Biochemist: The target is a phage gp6-like head-tail connector protein from the Rhizobium/Agrobacterium group, and the starting design is an 84-residue minibinder.

Target: MLVPKRIVAPAASILTLSEIKEHLRIEEDDDAENDLLQALIAVAETYLDGYSGVLGRCMITQTWRYSLYGWPSCRLDLPFPDVSSVIVRYRDDDDVEQILPESQYQVLEGACGSFVRWFDSFSGPSLYDRGDAVQVDMVCGYGDTAAEVPANIIHAAKLMIGAWYENRENIVISNLISQLPISVSAQALLATVRRVGV

Starting design: SKFRELFKFLLEYKKELEKNLEGDEEDVKELIKKRFKEFKELLKELNRENKEEFGELFVAVARYYFPYLEDVIKEIEEEIKKLN

Predicted structure:
Amino acid sequence: MLVPKRIVAPAASILTLSEIKEHLRIEEDDDAENDLLQALIAVAETYLDGYSGVLGRCMITQTWRYSLYGWPSCRLDLPFPDVSSVIVRYRDDDDVEQILPESQYQVLEGACGSFVRWFDSFSGPSLYDRGDAVQVDMVCGYGDTAAEVPANIIHAAKLMIGAWYENRENIVISNLISQLPISVSAQALLATVRRVGV
Amino acid sequence: SKFRELFKFLLEYKKELEKNLEGDEEDVKELIKKRFKEFKELLKELNRENKEEFGELFVAVARYYFPYLEDVIKEIEEEIKKLN
Repeated sequence: MLVPKRIVAPAASILTLSEIKEHLRIEEDDDAENDLLQALIAVAETYLDGYSGVLGRCMITQTWRYSLYGWPSCRLDLPFPDVSSVIVRYRDDDDVEQILPESQYQVLEGACGSFVRWFDSFSGPSLYDRGDAVQVDMVCGYGDTAAEVPANIIHAAKLMIGAWYENRENIVISNLISQLPISVSAQALLATVRRVGV
Repeated sequence: SKFRELFKFLLEYKKELEKNLEGDEEDVKELIKKRFKEFKELLKELNRENKEEFGELFVAVARYYFPYLEDVIKEIEEEIKKLN
């Protein structure tokens, strides 16, 4: 099973301190817990976003890379839906990086995510003998800013943070996934993702 | 509070892994193992359910940056299952 590597991180967070303070009804000029709030935002993003996130997709635009020893014999399934662009790089016989023309493939949407279809005329160029001879870069995410991320995902993140925040003075948390922040809206989103990516 | 310490640890751990995205894989594996050892000390006084839940967050951070390091991640997951 191929495991991708994030090569360009999201340029922004899905939430600001101001937005989370508003959700939690903390005064804007009350900075006493800013480090905790930043940690809660970061952990919520980590839980939701990317290849290993529970959404099974990217929130803010980011780039992931597959590395391959050779050309796939069949279509290449990607680990995300709605991949907006794909760049295929390879190392030729002289170990020189080349970019495969985009006319040689298409990016299509399947039941479980995006995939790369090689045209019937495609004949893979000769490759240098290395484990990463072919690199497939995929751009995924709803857009460059939090404003482009669906509101139900943002609300789910706020509810996760709210649940953690309300328990900040307790040492007992019974179940972060089933009791905490996953509200009805977050559960509905997860069910939608399961229908597309599972 | 203990809760604040755990989330602050996770944030600092996240930042440290981000700084090592281009690091040698064995060095990164050693880093993750070292940070987990420290994290276990923070977990000692928590009940079983909280240990498990925060353990899952620790693993989520490792997977966020290094999903391809499955051997160290799986090892840590097994250690989390054995915490009392």

Where does the binder sit?

Structural biologist: Its first and third helices lie against a helical face of the target that includes Leu40, Val43, Thr46 and Trp164, flanked by the Lys5–Arg6 strand and the loop around Ile171. All structures and binding outcomes here are computed, not measured. Each variant is compared with the reference, the best design so far.

Biochemist: What comes of phenylalanine 3 to asparagine, in the first helix, with tyrosine 64 to serine, in the third?

Structural biologist: The pair is predicted to weaken binding. Phe3 lies against the target's Trp164, Arg168 and Ile173, whereas asparagine hydrogen-bonds to the Trp164 backbone and Asn167. Tyr64 covers the target's Arg6, Thr46 and Asp49, but serine only grazes the surface. The pose shifts, and either lost ring could be responsible.

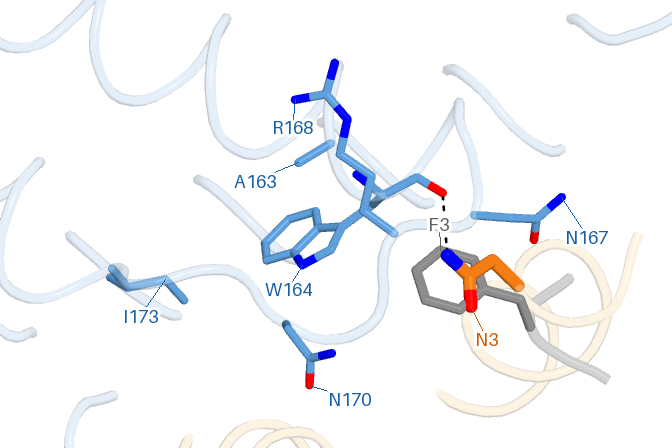
Phenylalanine 3 to asparagine near target Trp164, Asn167 and Arg168, with the old side chain gray, the new one orange and target residues blue. Each close-up shows one of several predicted models, with close polar atoms joined by dashes; a bond that most other predictions lack is treated as absent in the text.

Biochemist: And lysine 2 to tyrosine with asparagine 50 to tyrosine?

Structural biologist: Expected affinity falls sharply, and no reliable pose emerges. Lys2 hardly reaches the target, but Asn50, in the third helix, hydrogen-bonds to the backbone of target Ile171 and Ile173. A bulky ring may not fit there, though the mutations aren't separated.

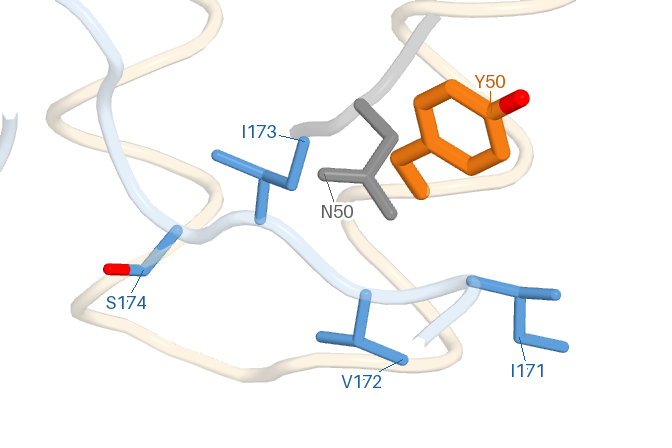
Asparagine 50 to tyrosine, overlaid on the reference pose beside target Ile171 to Ser174.

Biochemist: Phenylalanine 3 to leucine, alone?

Structural biologist: It is predicted to weaken binding greatly. Leucine only brushes the target's Trp164 and Asn167, suggesting that hydrophobicity alone cannot replace the ring.

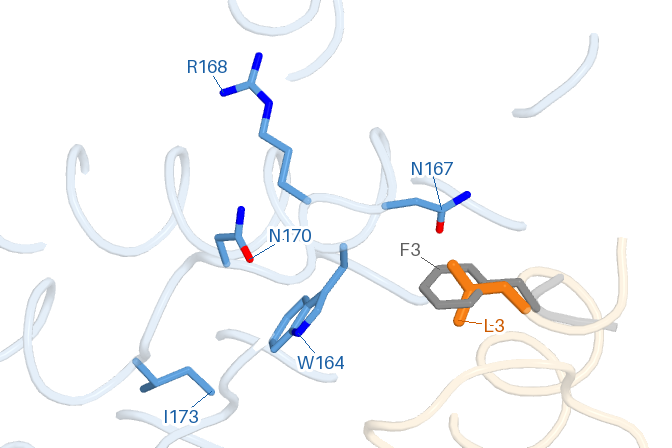
Phenylalanine 3 to leucine near target Trp164, Asn167 and Arg168.

Biochemist: What about proline 67 to glutamine, in the loop after the third helix?

Structural biologist: That is expected to reduce affinity severely, leaving the placement uncertain. Pro67 rests against the target's Val3 and Tyr51. A flexible, polar residue probably sacrifices both that nonpolar fit and the loop's rigidity.

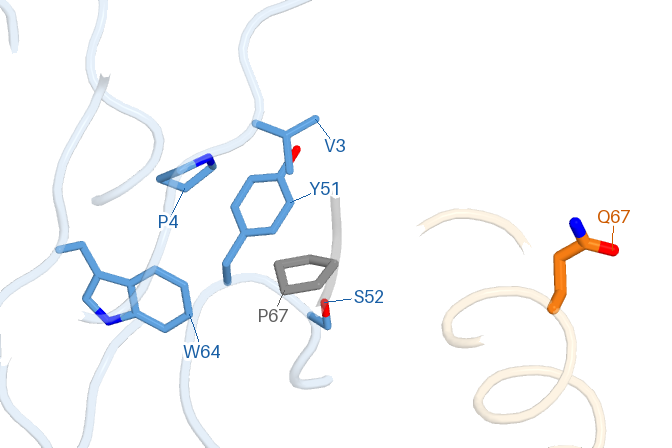
Proline 67 to glutamine, overlaid on the reference pose near target Val3, Tyr51 and Trp64.

Biochemist: Phenylalanine 3 to glutamate?

Structural biologist: Predicted binding weakens. Glutamate finds no stable partner, even with the target's Arg168 nearby, although the binder's Arg4 and Lys8 now reach target Leu36. The contacts don't clearly explain why leucine fares worse.

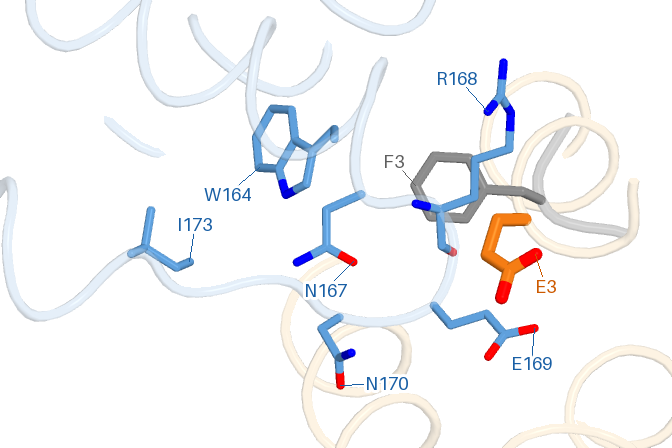
Phenylalanine 3 to glutamate near target Trp164, Arg168 and Glu169.

Biochemist: Phenylalanine 3 to isoleucine, with arginine 63 to tyrosine in the third helix?

Structural biologist: Together they are expected to reduce affinity greatly, with no dependable pose. Arg63 has a backbone hydrogen bond to the target's Ser52 in the reference. Isoleucine may share leucine's shortcoming, but the blame can't be divided.

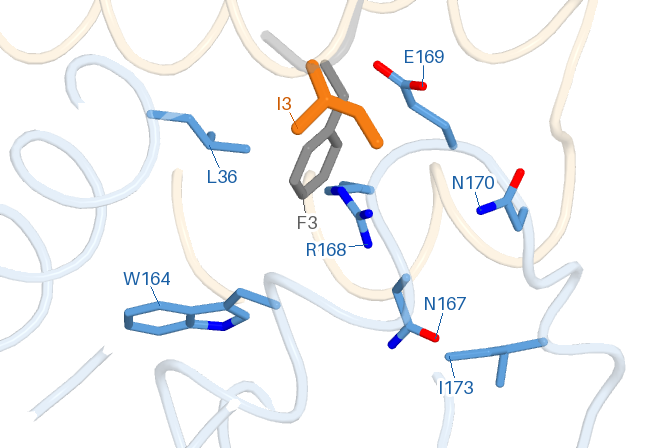
Phenylalanine 3 to isoleucine near target Leu36, Trp164 and Arg168.

Biochemist: How does leucine 10 to glycine fare with tyrosine 64 to valine?

Structural biologist: Binding is predicted to be far weaker, and the pose is unresolved. Glycine removes the side chain touching target Val43 and may loosen the first helix, while valine lacks Tyr64's broad surface.

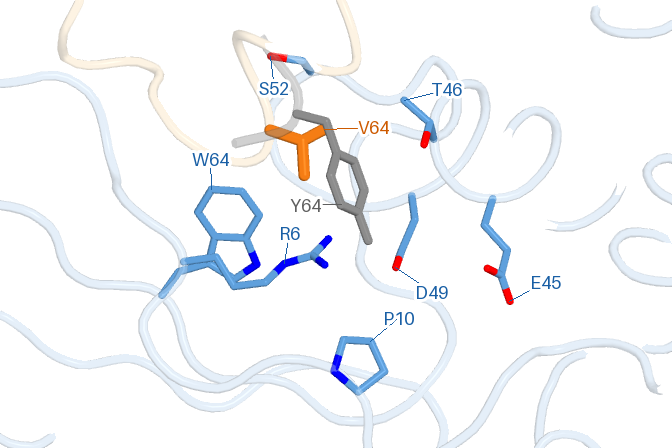
Tyrosine 64 to valine near target Arg6, Thr46 and Asp49.

Biochemist: And just tyrosine 64 to arginine?

Structural biologist: Expected affinity drops steeply, again without a trustworthy pose. Arginine could in principle pair with the target's Asp49, but it brings positive charge beside target Arg6 and removes the ring, which seems hard to replace.

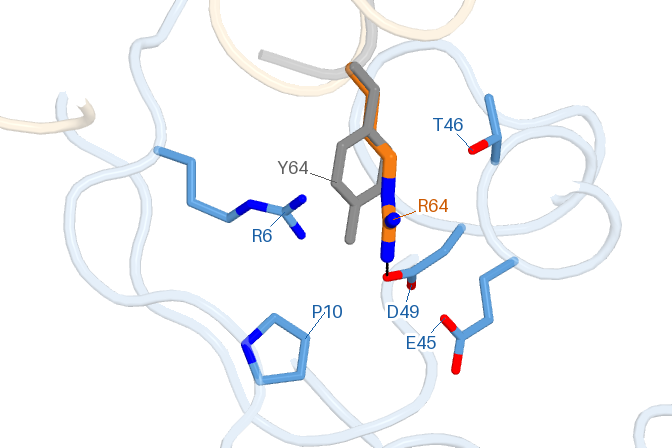
Tyrosine 64 to arginine near target Arg6, Glu45, Thr46 and Asp49.

Biochemist: In the third helix, glutamate 53 to aspartate with glutamate 56 to valine?

Structural biologist: Predicted affinity is about unchanged, so neither is kept. Glu53 touches the target's Leu176 and hydrogen-bonds to its backbone, while aspartate meets target Ile171 instead. Position 56 makes only glancing contact either way.

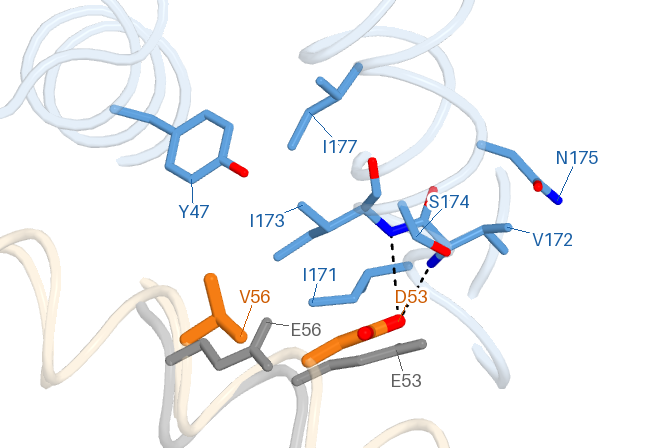
Glutamate 53 to aspartate and glutamate 56 to valine near target Tyr47, Ile171 and Ile177.

Biochemist: Glutamate 53 to isoleucine?

Structural biologist: This is predicted to weaken binding. The hydrogen bond to target Leu176 goes, and no lasting contact replaces it. Given the aspartate variant, a polar side chain may matter more than that particular bond.

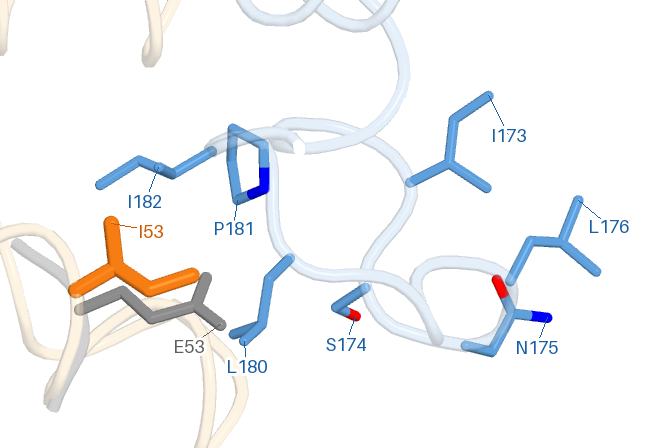
Glutamate 53 to isoleucine near target Ile173, Ser174 and Leu176.

Biochemist: Tyrosine 68 to glutamate, in the loop beside Pro67?

Structural biologist: It is expected to enhance affinity and becomes the reference. Tyrosine lies against the target's Val3 and Lys5. Glutamate gives up Val3 but forms a salt bridge with Lys5, the likely benefit. The binder's Arg4 also gains a hydrogen bond to the backbone of target Ala32, while its Phe7 loses touch with target Trp164.

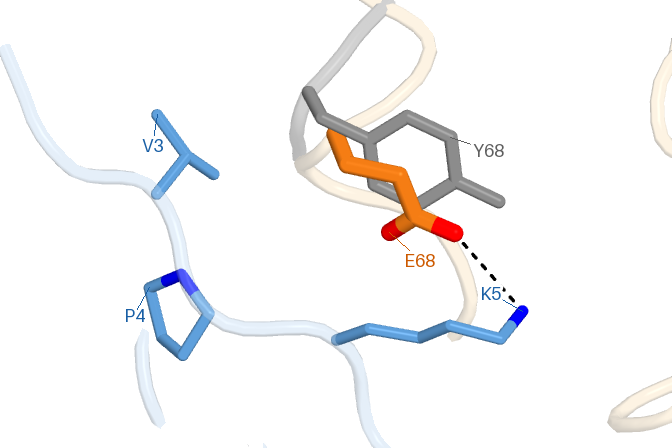
Tyrosine 68 to glutamate near target Val3, Pro4 and Lys5.

Biochemist: In the first helix, phenylalanine 3 to glutamine with glutamate 18 to leucine?

Structural biologist: Predicted binding stays much the same, and the reference stands. Here Phe3 rests only on the target's Arg168, which glutamine also reaches, along with Glu169. That may be why the ring is missed less. Leu18 has less contact with target Ala9 than Glu18 does, and the binder's Glu68 loses its salt bridge, so gains and losses may cancel.

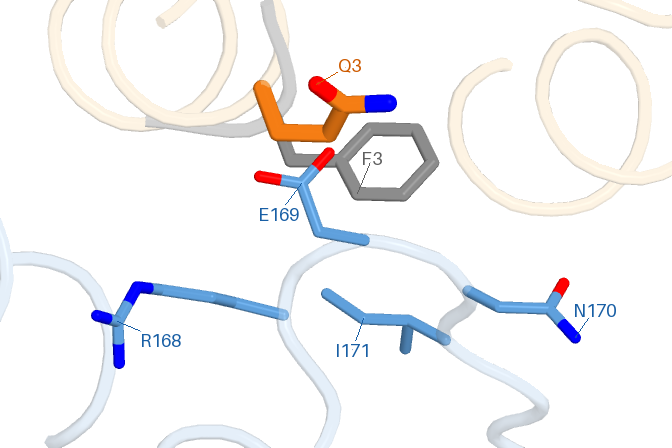
Phenylalanine 3 to glutamine near target Arg168, Glu169 and Ile171.

Biochemist: Lysine 8 to arginine in the first helix, with leucine 57 to isoleucine in the third?

Structural biologist: They are expected to reduce affinity. Yet arginine gains a salt bridge to the target's Asp35, and isoleucine keeps target Val43 and Ile173 while adding Tyr47. The contacts don't account for the loss.

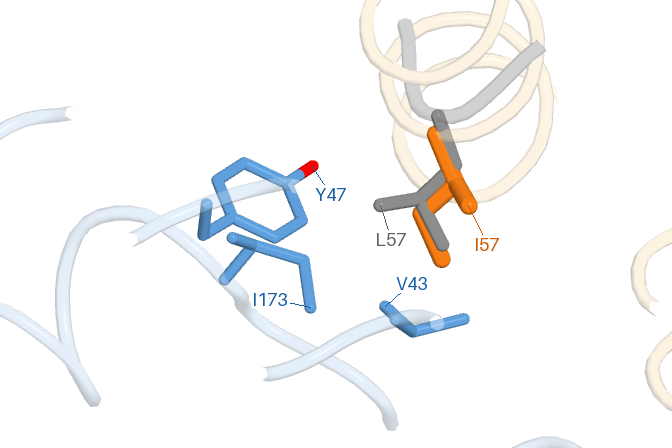
Leucine 57 to isoleucine near target Val43, Tyr47 and Ile173.

Biochemist: Alanine 60 to asparagine with tyrosine 65 to asparagine, both in the third helix?

Structural biologist: These are predicted to strengthen binding, and both enter the reference. Alanine scarcely reaches the target's Thr46, whereas Asn60 hydrogen-bonds to its side chain and backbone and meets target Tyr47. Asn65 largely gives up tyrosine's contact with target Arg6, and the binder's Lys14 gains a salt bridge to target Glu45. An amide suits threonine's hydroxyl, but Asn60's contribution isn't isolated.

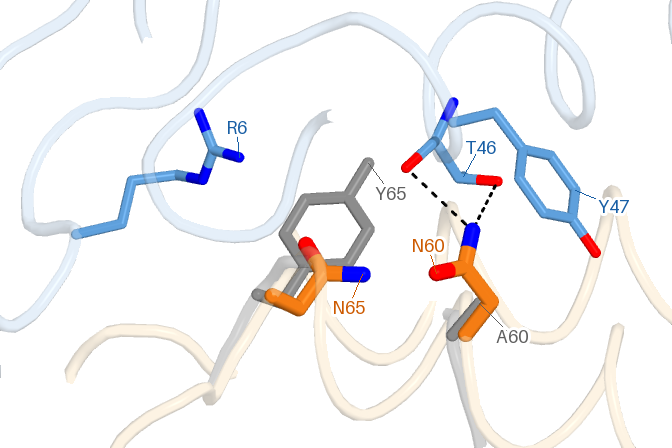
Alanine 60 to asparagine and tyrosine 65 to asparagine near target Arg6, Thr46 and Tyr47.

Biochemist: Phenylalanine 3 to tyrosine with leucine 57 to methionine?

Structural biologist: The combination is expected to enhance affinity and is carried forward. Tyrosine keeps a ring against the target's Leu36, Arg168 and Ile171, and trades side-chain contact with Leu40 and Trp164 for a hydrogen bond to the Trp164 backbone. Leu57 touches just target Tyr47 in the reference, while flexible methionine also reaches Val43, Trp164 and Ile173. Either mutation, or both, could be helping.

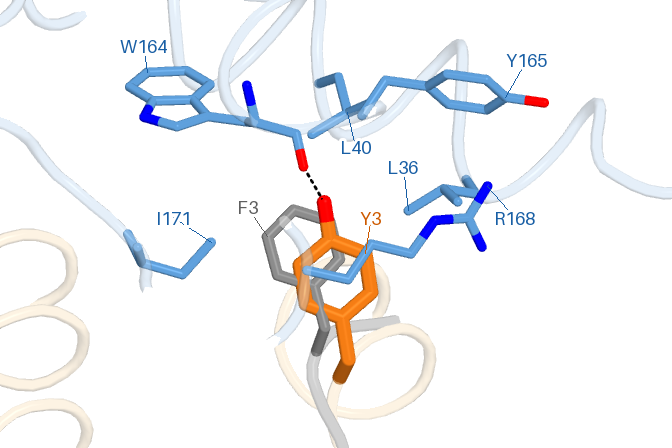
Phenylalanine 3 to tyrosine near target Leu36, Trp164, Arg168 and Ile171.

Biochemist: Arginine 63 to glutamate with proline 67 to arginine?

Structural biologist: Predicted binding is much weaker, with no convincing pose. Glutamate might relieve Arg63's repulsion from the target's Arg195, but Pro67 no longer nestles among target Val3, Tyr51 and Trp64. The earlier glutamine variant makes losing proline the likelier cause.

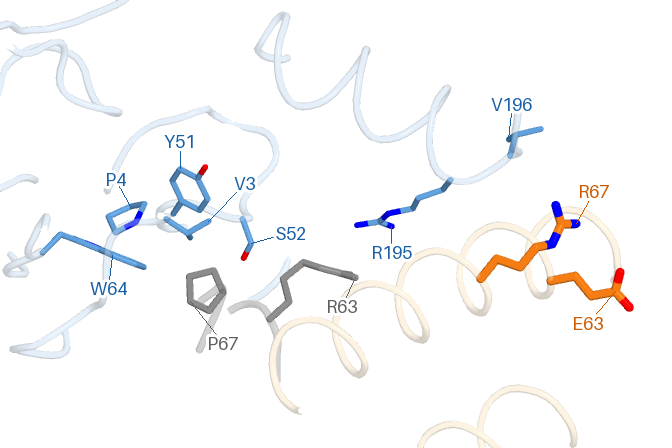
Proline 67 to arginine and arginine 63 to glutamate, overlaid on the reference pose near target Val3, Tyr51, Trp64 and Arg195.

Biochemist: Glutamate 68 to leucine?

Structural biologist: That is expected to reduce affinity. Leucine touches the target's Val3 and Lys5, as tyrosine does, but cannot form the salt bridge. Both comparisons suggest that negative charge serves better here.

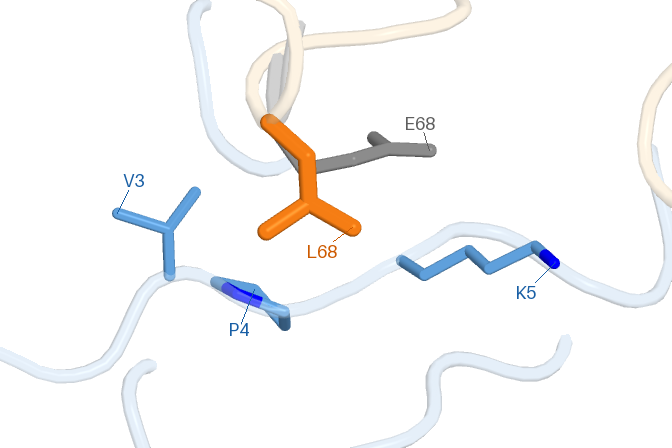
Glutamate 68 to leucine near target Val3, Pro4 and Lys5.

Biochemist: Tyrosine 64 to aspartate with asparagine 65 to glutamine?

Structural biologist: They are predicted to weaken binding substantially. Asp64 hydrogen-bonds to the target's Ser52 and the Arg6 backbone, and Gln65 makes a backbone hydrogen bond with target Lys5. But Tyr64's cover over target Arg6, Thr46 and Asp49 is gone, along with its hydrogen bond to Asp49. The new polar contacts apparently don't compensate.

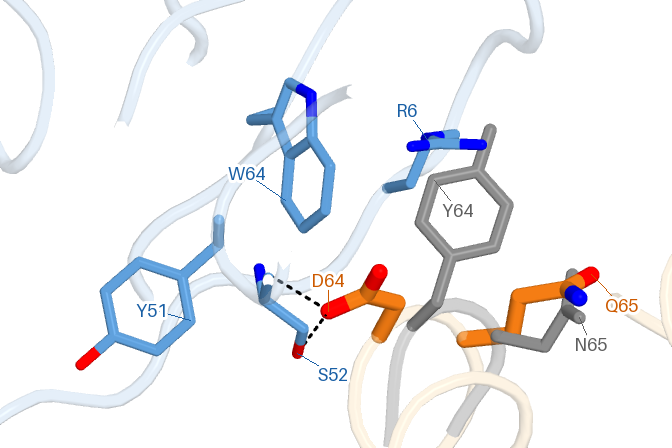
Tyrosine 64 to aspartate and asparagine 65 to glutamine near target Arg6, Ser52 and Trp64, with the reference overlaid on the new pose.

Biochemist: Which design comes out best overall?

Structural biologist: The one carrying Tyr3, Met57, Asn60, Asn65 and Glu68. It is predicted to bind far more strongly than the start, with a confidently modelled interface.

Final design: SKYRELFKFLLEYKKELEKNLEGDEEDVKELIKKRFKEFKELLKELNRENKEEFGEMFVNVARYNFPELEDVIKEIEEEIKKLN

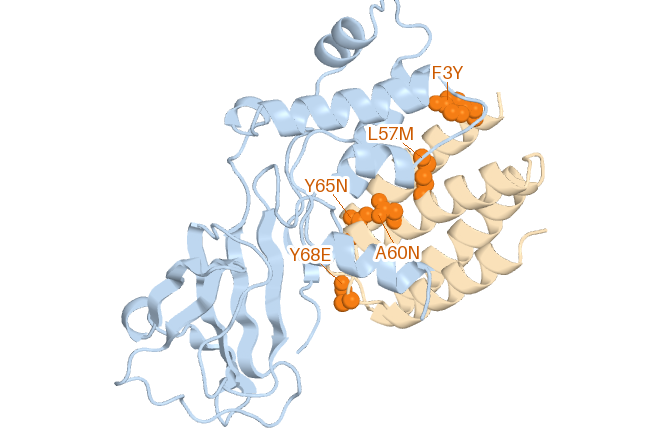
The final complex, with the target pale blue, the binder pale orange and side chains that differ from the start as orange spheres.

Biochemist: So what does this target want from a binder?

Structural biologist: The predictions favor a nonpolar center, with the binder's Phe7, Leu10 and Met57 around target Val43, and polar partners around it. Single mutations support Tyr64 over the target's Arg6, Thr46 and Asp49, Pro67 against target Val3 and Tyr51, and an acid at 68 facing target Lys5. They also favor an aromatic ring at 3 and a polar residue at 53, though glutamine at 3 is tolerated in one pairing. Tyr3, Met57 and Asn60 are favored only as members of pairs, and the case for keeping Asn50 against the target's loop backbone also rests on a pair. The changes to avoid are replacing Tyr64 or Pro67, putting a branched aliphatic residue at 3, and exchanging the acids at 53 or 68 for hydrophobic side chains.